User: The target is a Flavobacteriaceae protein containing the C-terminal domain of the DNA mimic DMP19.

Target sequence: MTEIDFALNQTQDTEIIELVGTVLWNKSSELGSFEALSPPEQTFIYIDIFESELLNGGLFDFFYNTSGAYAHQVLEAYQAIGAYDSVNIVAQAIHCFPELPIPKDIFKRRSYMANLDDTIKTQWENLEVSFLDSKEDIVALLITYIKAHKTRFEY

Starting minibinder, 90 residues: NLPKGVRIEEDGQPVFSVFVDEDNGKKYLYVYLLIDDDGKEIYRLFRFLIDESADIFTVDLKVKGGPSLYIEVDKDDNTTVYVDGVKYEN

Predicted structure:
């Protein structure tokens, strides 16, 4: 039984997601990068990063921290699992930047953010509320996605 | 380096955005497109691996509910966008 098979056998969906996350974070640490993970594994990791950052410090912290380098990959990840309400929210947040792509360099990205006016920060707070109030079942979509790509989660 | 093809509608929501960016050491053309899906506006992201051996890389993107985009990317990552056959001028 693989570690992914063990995770998928849990009865609670949140336990499935937690165990898959533990496996993939350990794998990424062992390999030294997210880029070495398969595309479906990266999809999971980017969603996990975004939701952790959002819960801890909102959209501002997501863009401000190292996670902001992956903003476009986060949007791709939500699209890959079919979470189109989340795609719309993240896309609106991304387009608050004056220029795209969002800089991967953290100092350049923070420099842009230092010049954002208060209306953008308010818009991000409203988008956070929309994300948290969404009826879109991210956990169910992720589990469906993992099962559909199970052979790519080789461990 | 500079964002290209961003178009702001009167409500402040862009209809499309086009730019070049790298992912895992490969260059991609990214296209955000606002699509009308049965009266609901949704964003879709499309990305295309750029053929760096070509002098001009081109994409012809036709999506139901959105404008037709024809996009050219030169060797310096400059983009030229045609919207429904008309060159976009910002």
């Amino acid at each position: 039984m693989t570690e992914i098979d063990f995770a998928l056998n849990q009865t609670q969906d949140t336990e499935i997601i937690e165990l898959v996350g533990t496996v993939l974070w350990n794998k990424s640490s062992e390999l030294g990068s997210f880029e070495a993970l398969s595309p479906p594994e990266q999809t999971f990791i980017y969603i996990d990063i975004f939701e952790s950052e959002l819960l801890n410090g909102g959209l501002f912290d997501f863009f401000y921290n190292t996670s902001g380098a992956y903003a476009h990959q986060v949007l791709e990840a939500y699209q890959a699992i079919g979470a189109y309400d989340s795609v719309n929210i993240v896309a609106q947040a991304i387009h608050c930047f004056p220029e795209l792509p969002i800089p991967k360099d953290i100092f350049k990205r923070r420099s842009y953010m230092a010049n954002l006016d208060d209306t953008i920060k308010t818009q991000w707070e409203n988008l956070e509320v929309s994300f948290l109030d969404s009826k879109e079942d991210i956990v169910a979509l992720l589990i469906t996605y993992i099962k559909a790509h199970k052979t790519r989660f080789e461990y | 380096n500079l964002p290209k093809g961003v178009r702001i509608e009167e409500d402040g929501q862009p209809v499309f955005s086009v730019f070049v960016d790298e992912d895992n050491g490969k260059k991609y053309l990214y296209v955000y497109l606002l699509i009308d899906d049965d009266g609901k506006e949704i964003y879709r992201l499309f990305r295309f691996l750029i053929d760096e051996s070509a002098d001009i890389f081109t994409v012809d993107l036709k999506v139901k509910g959105g404008p037709s985009l024809y996009i050219e990317v030169d060797k310096d990552d400059n983009t030229t966008v045609y919207v429904d056959g008309v060159k976009y001028e910002n």

Where does the binder sit?

Reply: Its strands lie against target helices bearing His72, Leu75, Glu76, Ala91 and His95, and a target loop bearing Leu100, Pro101 and Lys104. Every structure and binding effect here is computed, not measured.

User: What does editing the binder with Ser17Asn+Phe19Val+Leu45His do to binding?

Reply: It greatly weakens predicted binding. Originally, binder Ser17 hydrogen-bonds to target His95, Phe19 rests on target His72, Leu100 and Pro101, and Leu45 covers target Leu75 and Glu76. The variant cannot be placed reliably. Lost hydrophobic packing is plausible, but no single edit can be blamed.

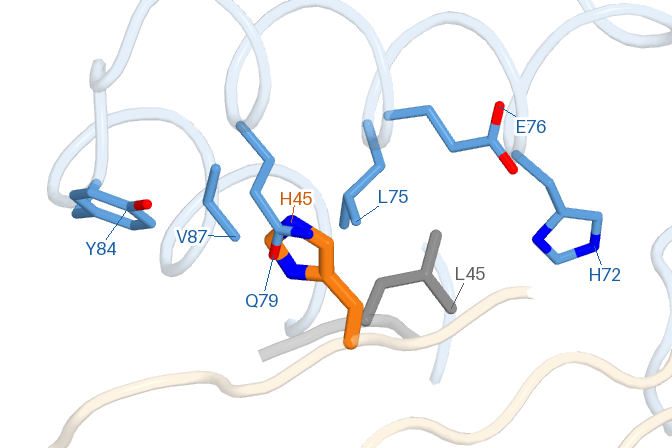
Leu45His, overlaid on the earlier pose, with the old side chain gray, the new orange, and target residues including Leu75, Glu76 and Gln79 blue. Dashes in these pictures mark polar contacts in a single prediction; the discussion ignores those that don't recur across predictions.

User: Is the Leu45Tyr variant worse at binding than the running best?

Reply: No, it is predicted to be equivalent, so the start stays. Tyrosine keeps the packing against target Leu75 and Glu76 and extends it to Gln79, trading a backbone hydrogen bond to Gln79 for a bond to Glu76. This strand position apparently has room for a ring.

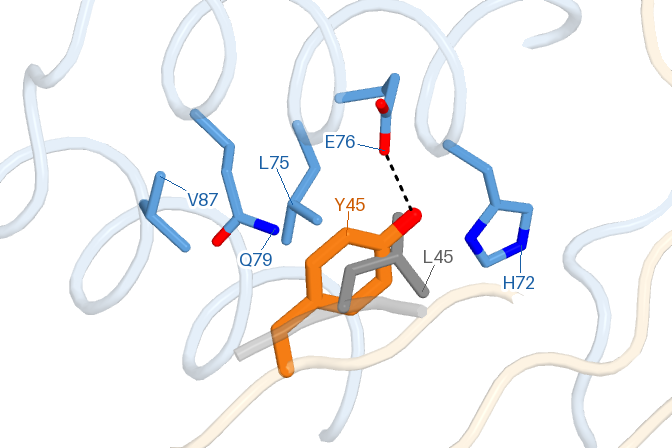
Leu45Tyr beside target Leu75, Glu76 and Gln79.

User: Is Arg44Ile likely to harm binding?

Reply: No, it is predicted to be neutral and is not kept. The binder's arginine only grazes target Gln79 and Tyr84, and isoleucine still grazes Gln79, so little seems to be at stake.

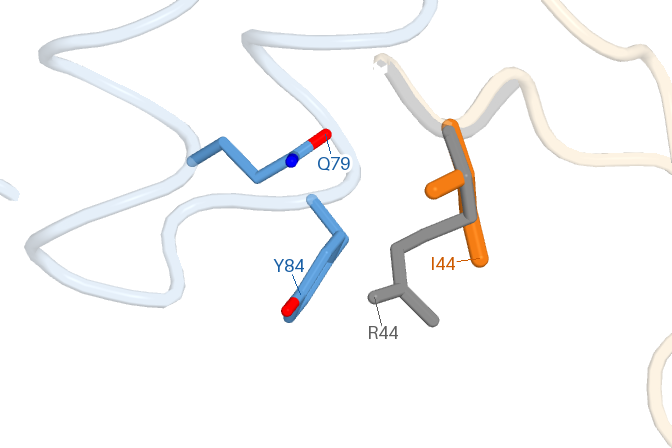
Arg44Ile near target Gln79 and Tyr84.

User: What does Leu2Ile+Glu41Gln do to binding?

Reply: Nothing notable; predicted binding holds steady, and neither edit stays. Binder loop position 2 has no lasting target contact either way, while both side chains at strand position 41 merely brush target Asn88.

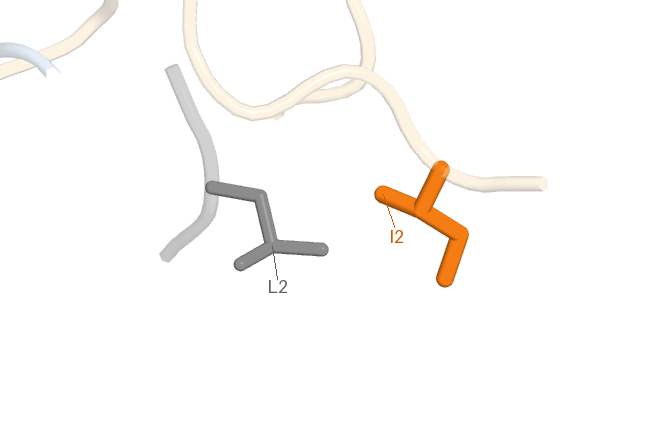
Leu2Ile, with the old binder overlaid on the new pose and no target residue nearby.

User: Does Pro14Thr+Ile42Thr bind worse than the running best?

Reply: No, it is predicted to bind better and becomes the running best. Binder position 14 still leans on target His95, position 42 skims target Tyr84 as well as Asn88, and binder Tyr30 gains packing against target His72. Threonine generally suits strands better than proline, which may help, but the edits are not tested separately.

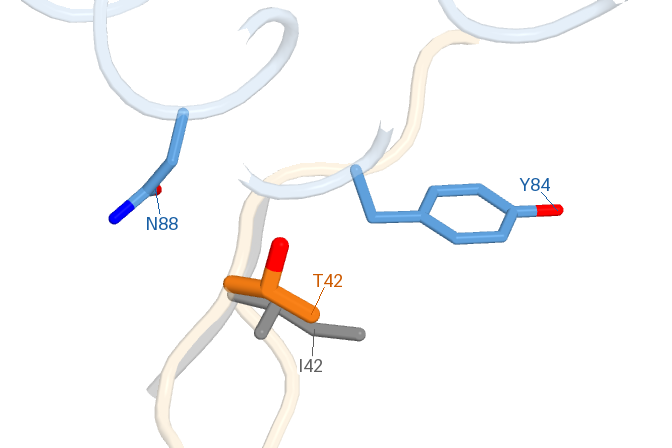
Ile42Thr near target Tyr84 and Asn88.

User: Is Tyr32Trp likely to be harmful?

Reply: Yes, predicted binding weakens, so tyrosine stays. From the binder's third strand, it hydrogen-bonds to target His72 and nestles among His72, Leu75, Ala91, Ile94 and His95. Tryptophan reaches target Leu100 but loses that bond and the Ala91 contact, while binder Tyr30 loses target His72 and Gln73. The bulkier ring, lacking a hydroxyl, probably disturbs this cluster.

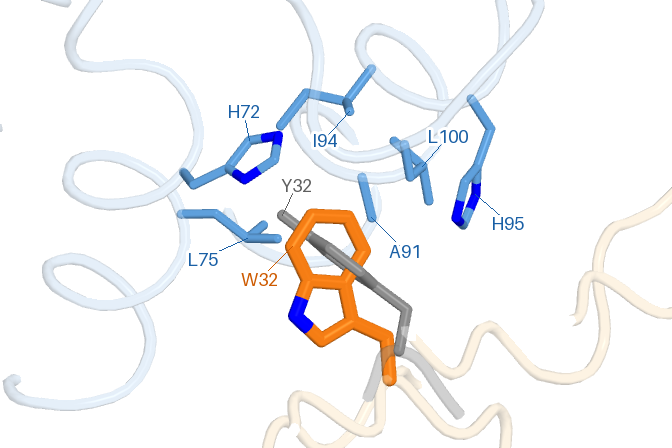
Tyr32Trp among target His72, Leu75, Ala91, Ile94, His95 and Leu100.

User: What does Phe19Asp+Asn24Thr do to binding?

Reply: It sharply weakens predicted binding and is dropped. No dependable pose shows what becomes of binder Phe19's packing or loop residue Asn24's contact with target Glu35. Putting a charge against nonpolar target Leu100 and Pro101 is probably costly, though either edit could contribute.

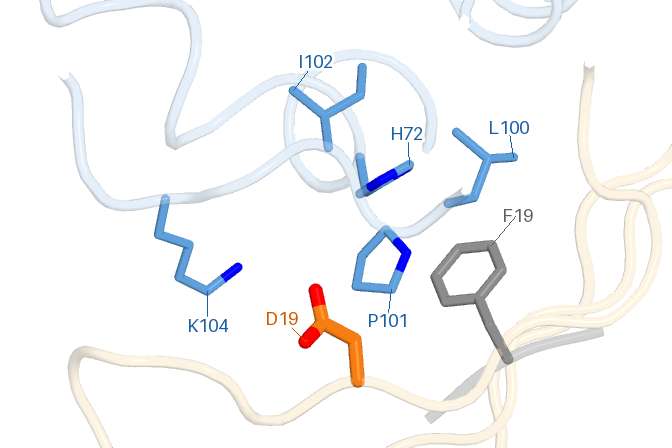
Phe19Asp, overlaid on the earlier pose, near target His72, Leu100 and Pro101.

User: Is Arg7Leu+Phe19Trp+Asn24His worse than the running best?

Reply: Yes, it is predicted to be far worse, with no trustworthy placement, and is discarded. Binder Arg7, on the first strand, hydrogen-bonds to the backbone of target His95 and Phe97, which leucine's side chain cannot do. Tryptophan may also crowd the space phenylalanine fills, but the three effects cannot be separated.

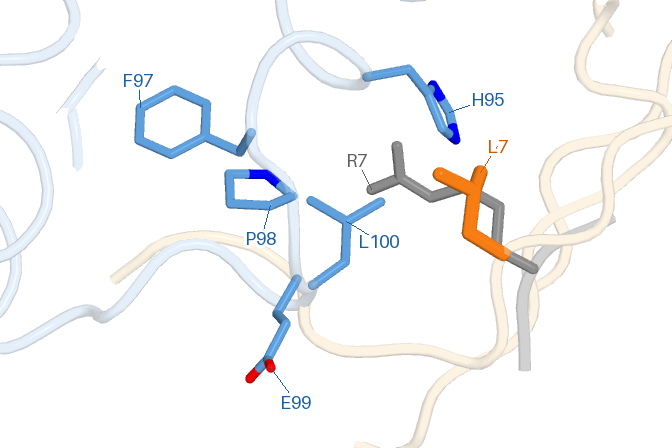
Arg7Leu, overlaid on the earlier pose, near target His95, Phe97 and Pro98.

User: Is Pro3Val+Phe19His likely to harm binding?

Reply: Yes, it is predicted to be harmful and is not kept. Binder loop position 3 has only glancing contact either way. His19 retains target Leu100 and Pro101 but loses His72. Binder Tyr32 also loses target His72, while binder Tyr30 switches its hydrogen bond from target Gln73 to His72. The more polar ring may support this cluster less well, although it is not tested alone.

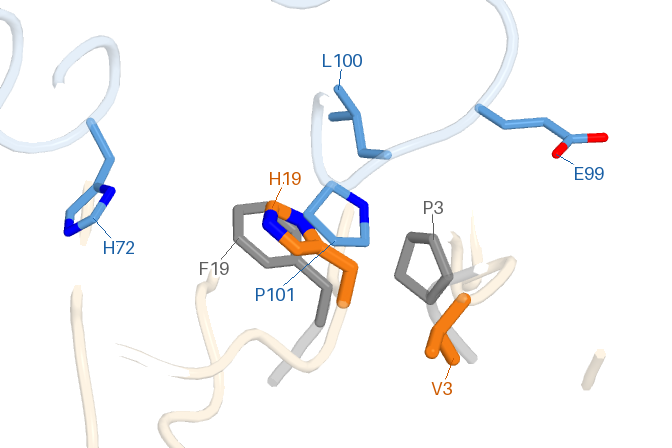
Pro3Val+Phe19His near target His72, Leu100 and Pro101.

User: What does Tyr32Lys+Tyr43Met+Arg47His do to binding?

Reply: Predicted binding falls steeply, and the edits are dropped. They replace the binder's Tyr32 ring, Tyr43 against target Asn88 and Ala91, and Arg47, which forms a salt bridge with target Glu76. Any of these losses could matter, and the modelled complex is too uncertain to say which.

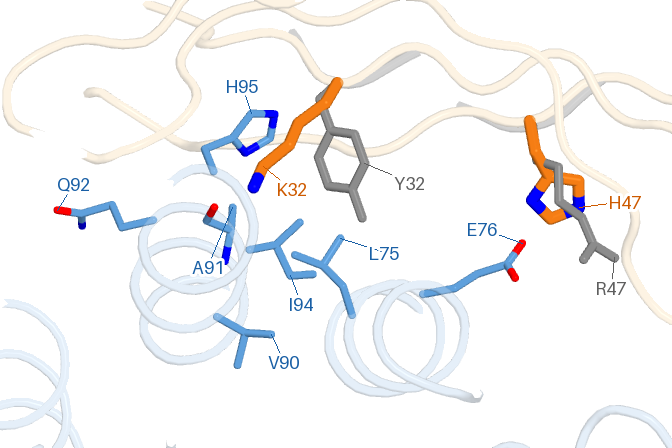
Tyr32Lys+Arg47His, overlaid on the earlier pose, near target Leu75, Glu76, Ala91 and His95.

User: Is the Gly5Phe variant worse than the running best?

Reply: No, it is predicted to bind better and is carried forward. Glycine in this binder loop makes no stable target contact, whereas phenylalanine lies against target Glu99 and Leu100. The ring probably extends the interface by burying more of the target loop.

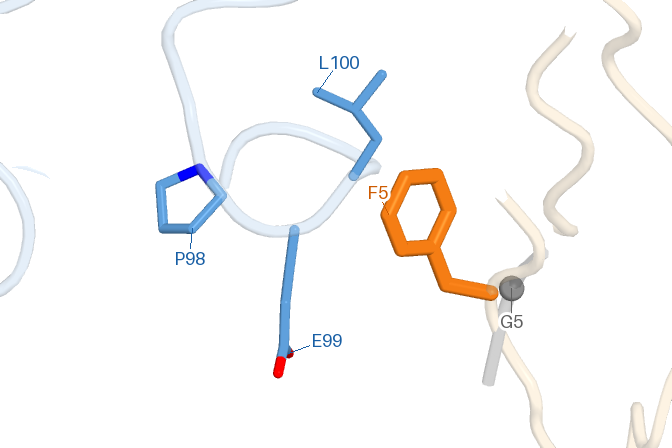
Gly5Phe beside target Pro98, Glu99 and Leu100.

User: Is Asp21Glu+Glu22Gln+Tyr32Trp likely to be harmful?

Reply: Yes, it is predicted to be very harmful and is discarded. In the running best, target Lys104 forms a salt bridge with binder Asp21 and a hydrogen bond with binder Glu22's backbone. The variant has no convincing placement. Tyr32Trp is already unfavorable alone, and disturbing the lysine's partners may add to the cost.

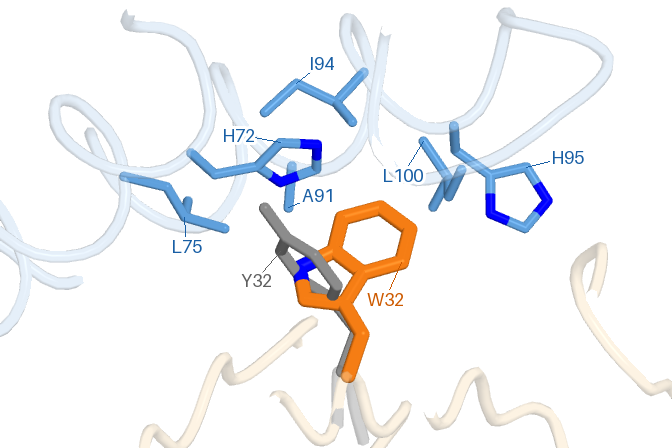
Tyr32Trp with target His72, Leu75, Ile94 and His95.

User: What does Phe5Arg do to binding?

Reply: It weakens predicted binding, so phenylalanine stays. Arginine keeps target Leu100 but loses the packing against Glu99 and gains no salt bridge to it. Binder Tyr32 also loses target Ile94. This spot seems to reward a nonpolar ring more than a complementary charge.

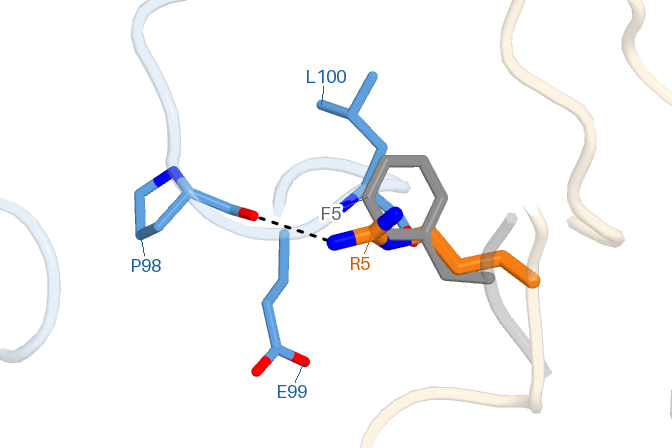
Phe5Arg beside target Pro98, Glu99 and Leu100.

User: Does Thr14Leu+Tyr43His+Arg47Lys bind worse than the running best?

Reply: No, predicted binding is about equal, and the running best stands. Leu14 still meets target His95, His43 keeps target Ala91 and adds a hydrogen bond to target Asn88, and Lys47 preserves the salt bridge to target Glu76. Binder Tyr32 loses target Ala91 and Ile94, so gains and losses may cancel.

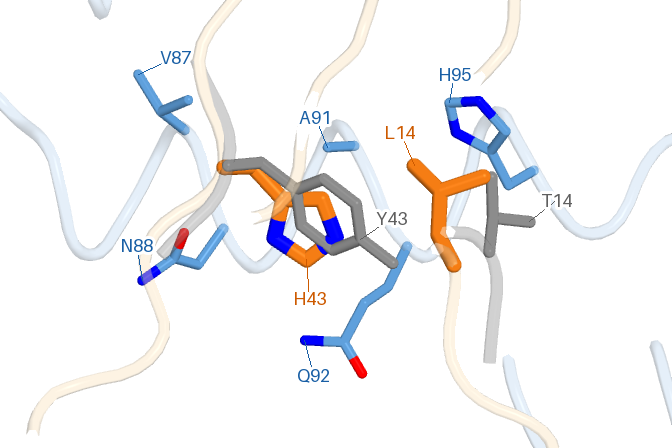
Thr14Leu+Tyr43His near target Asn88, Ala91 and His95.

User: Is Phe16Ile+Thr79Leu+Tyr88Phe likely to harm binding?

Reply: No, it is predicted to help and becomes the running best. None of these binder positions, two in strands and one in a loop, consistently touches the target before or after. Elsewhere, binder Arg7 gains a hydrogen bond to target Pro98's backbone, and binder Asp23 settles against target Gln73. The effect may be indirect; the edited residues' contacts do not explain it.

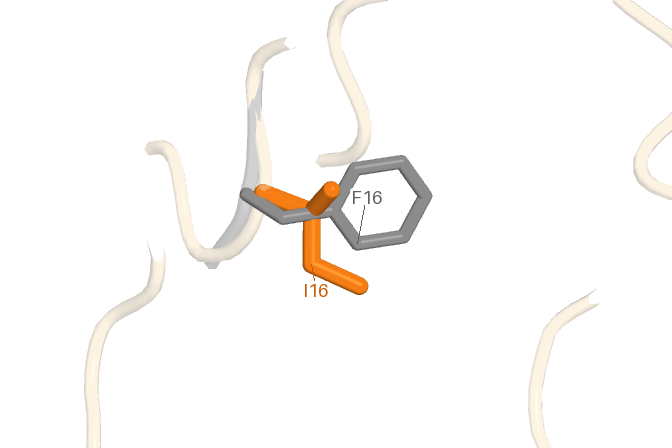
Phe16Ile, with no target residue close enough to draw.

User: What does Phe19Leu+Tyr32Gln do to binding?

Reply: It greatly weakens predicted binding and is dropped. Both binder rings normally flank target His72 and cover nearby nonpolar residues. Without them no reliable pose emerges, suggesting that at least one is needed to seat the binder.

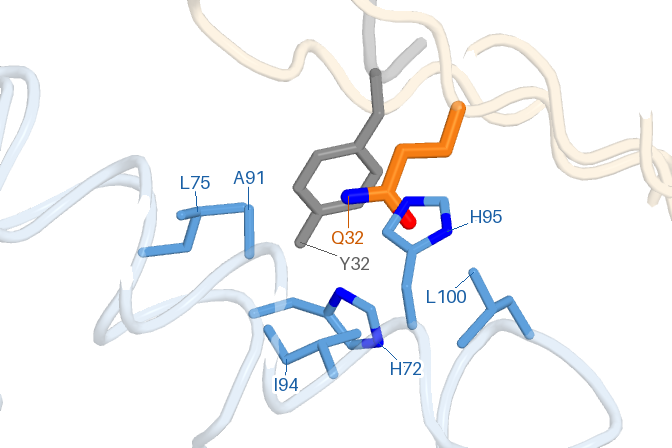
Tyr32Gln among target His72, Leu75, Ala91 and His95.

User: Which design is best overall?

Reply: The one carrying Gly5Phe+Pro14Thr+Phe16Ile+Ile42Thr+Thr79Leu+Tyr88Phe. It is predicted to bind far better than the start, with a confidently modelled interface.

Final sequence: NLPKFVRIEEDGQTVISVFVDEDNGKKYLYVYLLIDDDGKETYRLFRFLIDESADIFTVDLKVKGGPSLYIEVDKDDNLTVYVDGVKFEN

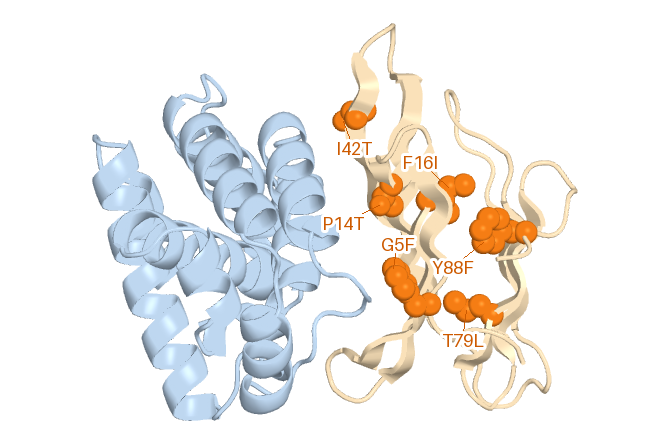
The final complex, with the target pale blue, the binder pale orange and side chains that differ from the start as orange spheres.

User: What does this target want from a binder?

Reply: The predictions favor an aromatic center: binder Phe19 against target His72, Leu100 and Pro101, and binder Tyr32 against the helices, hydrogen-bonded to target His72 with binder Tyr30 alongside. At binder position 5, they prefer phenylalanine over glycine or arginine for covering the target loop.

Around that center, the favored design keeps polar links: binder Arg7 to the target backbone, Ser17 to target His95, Asp21 to target Lys104, Lys40 to target Asp85, and a positive side chain at 47 to target Glu76. Binder positions 14, 43, 44 and 45 appear to tolerate some variation.

The predictions argue against tryptophan at binder position 32 and, more broadly, against replacing Tyr32 or Phe19. Every design that does so fares worse, though only Tyr32Trp is tested alone.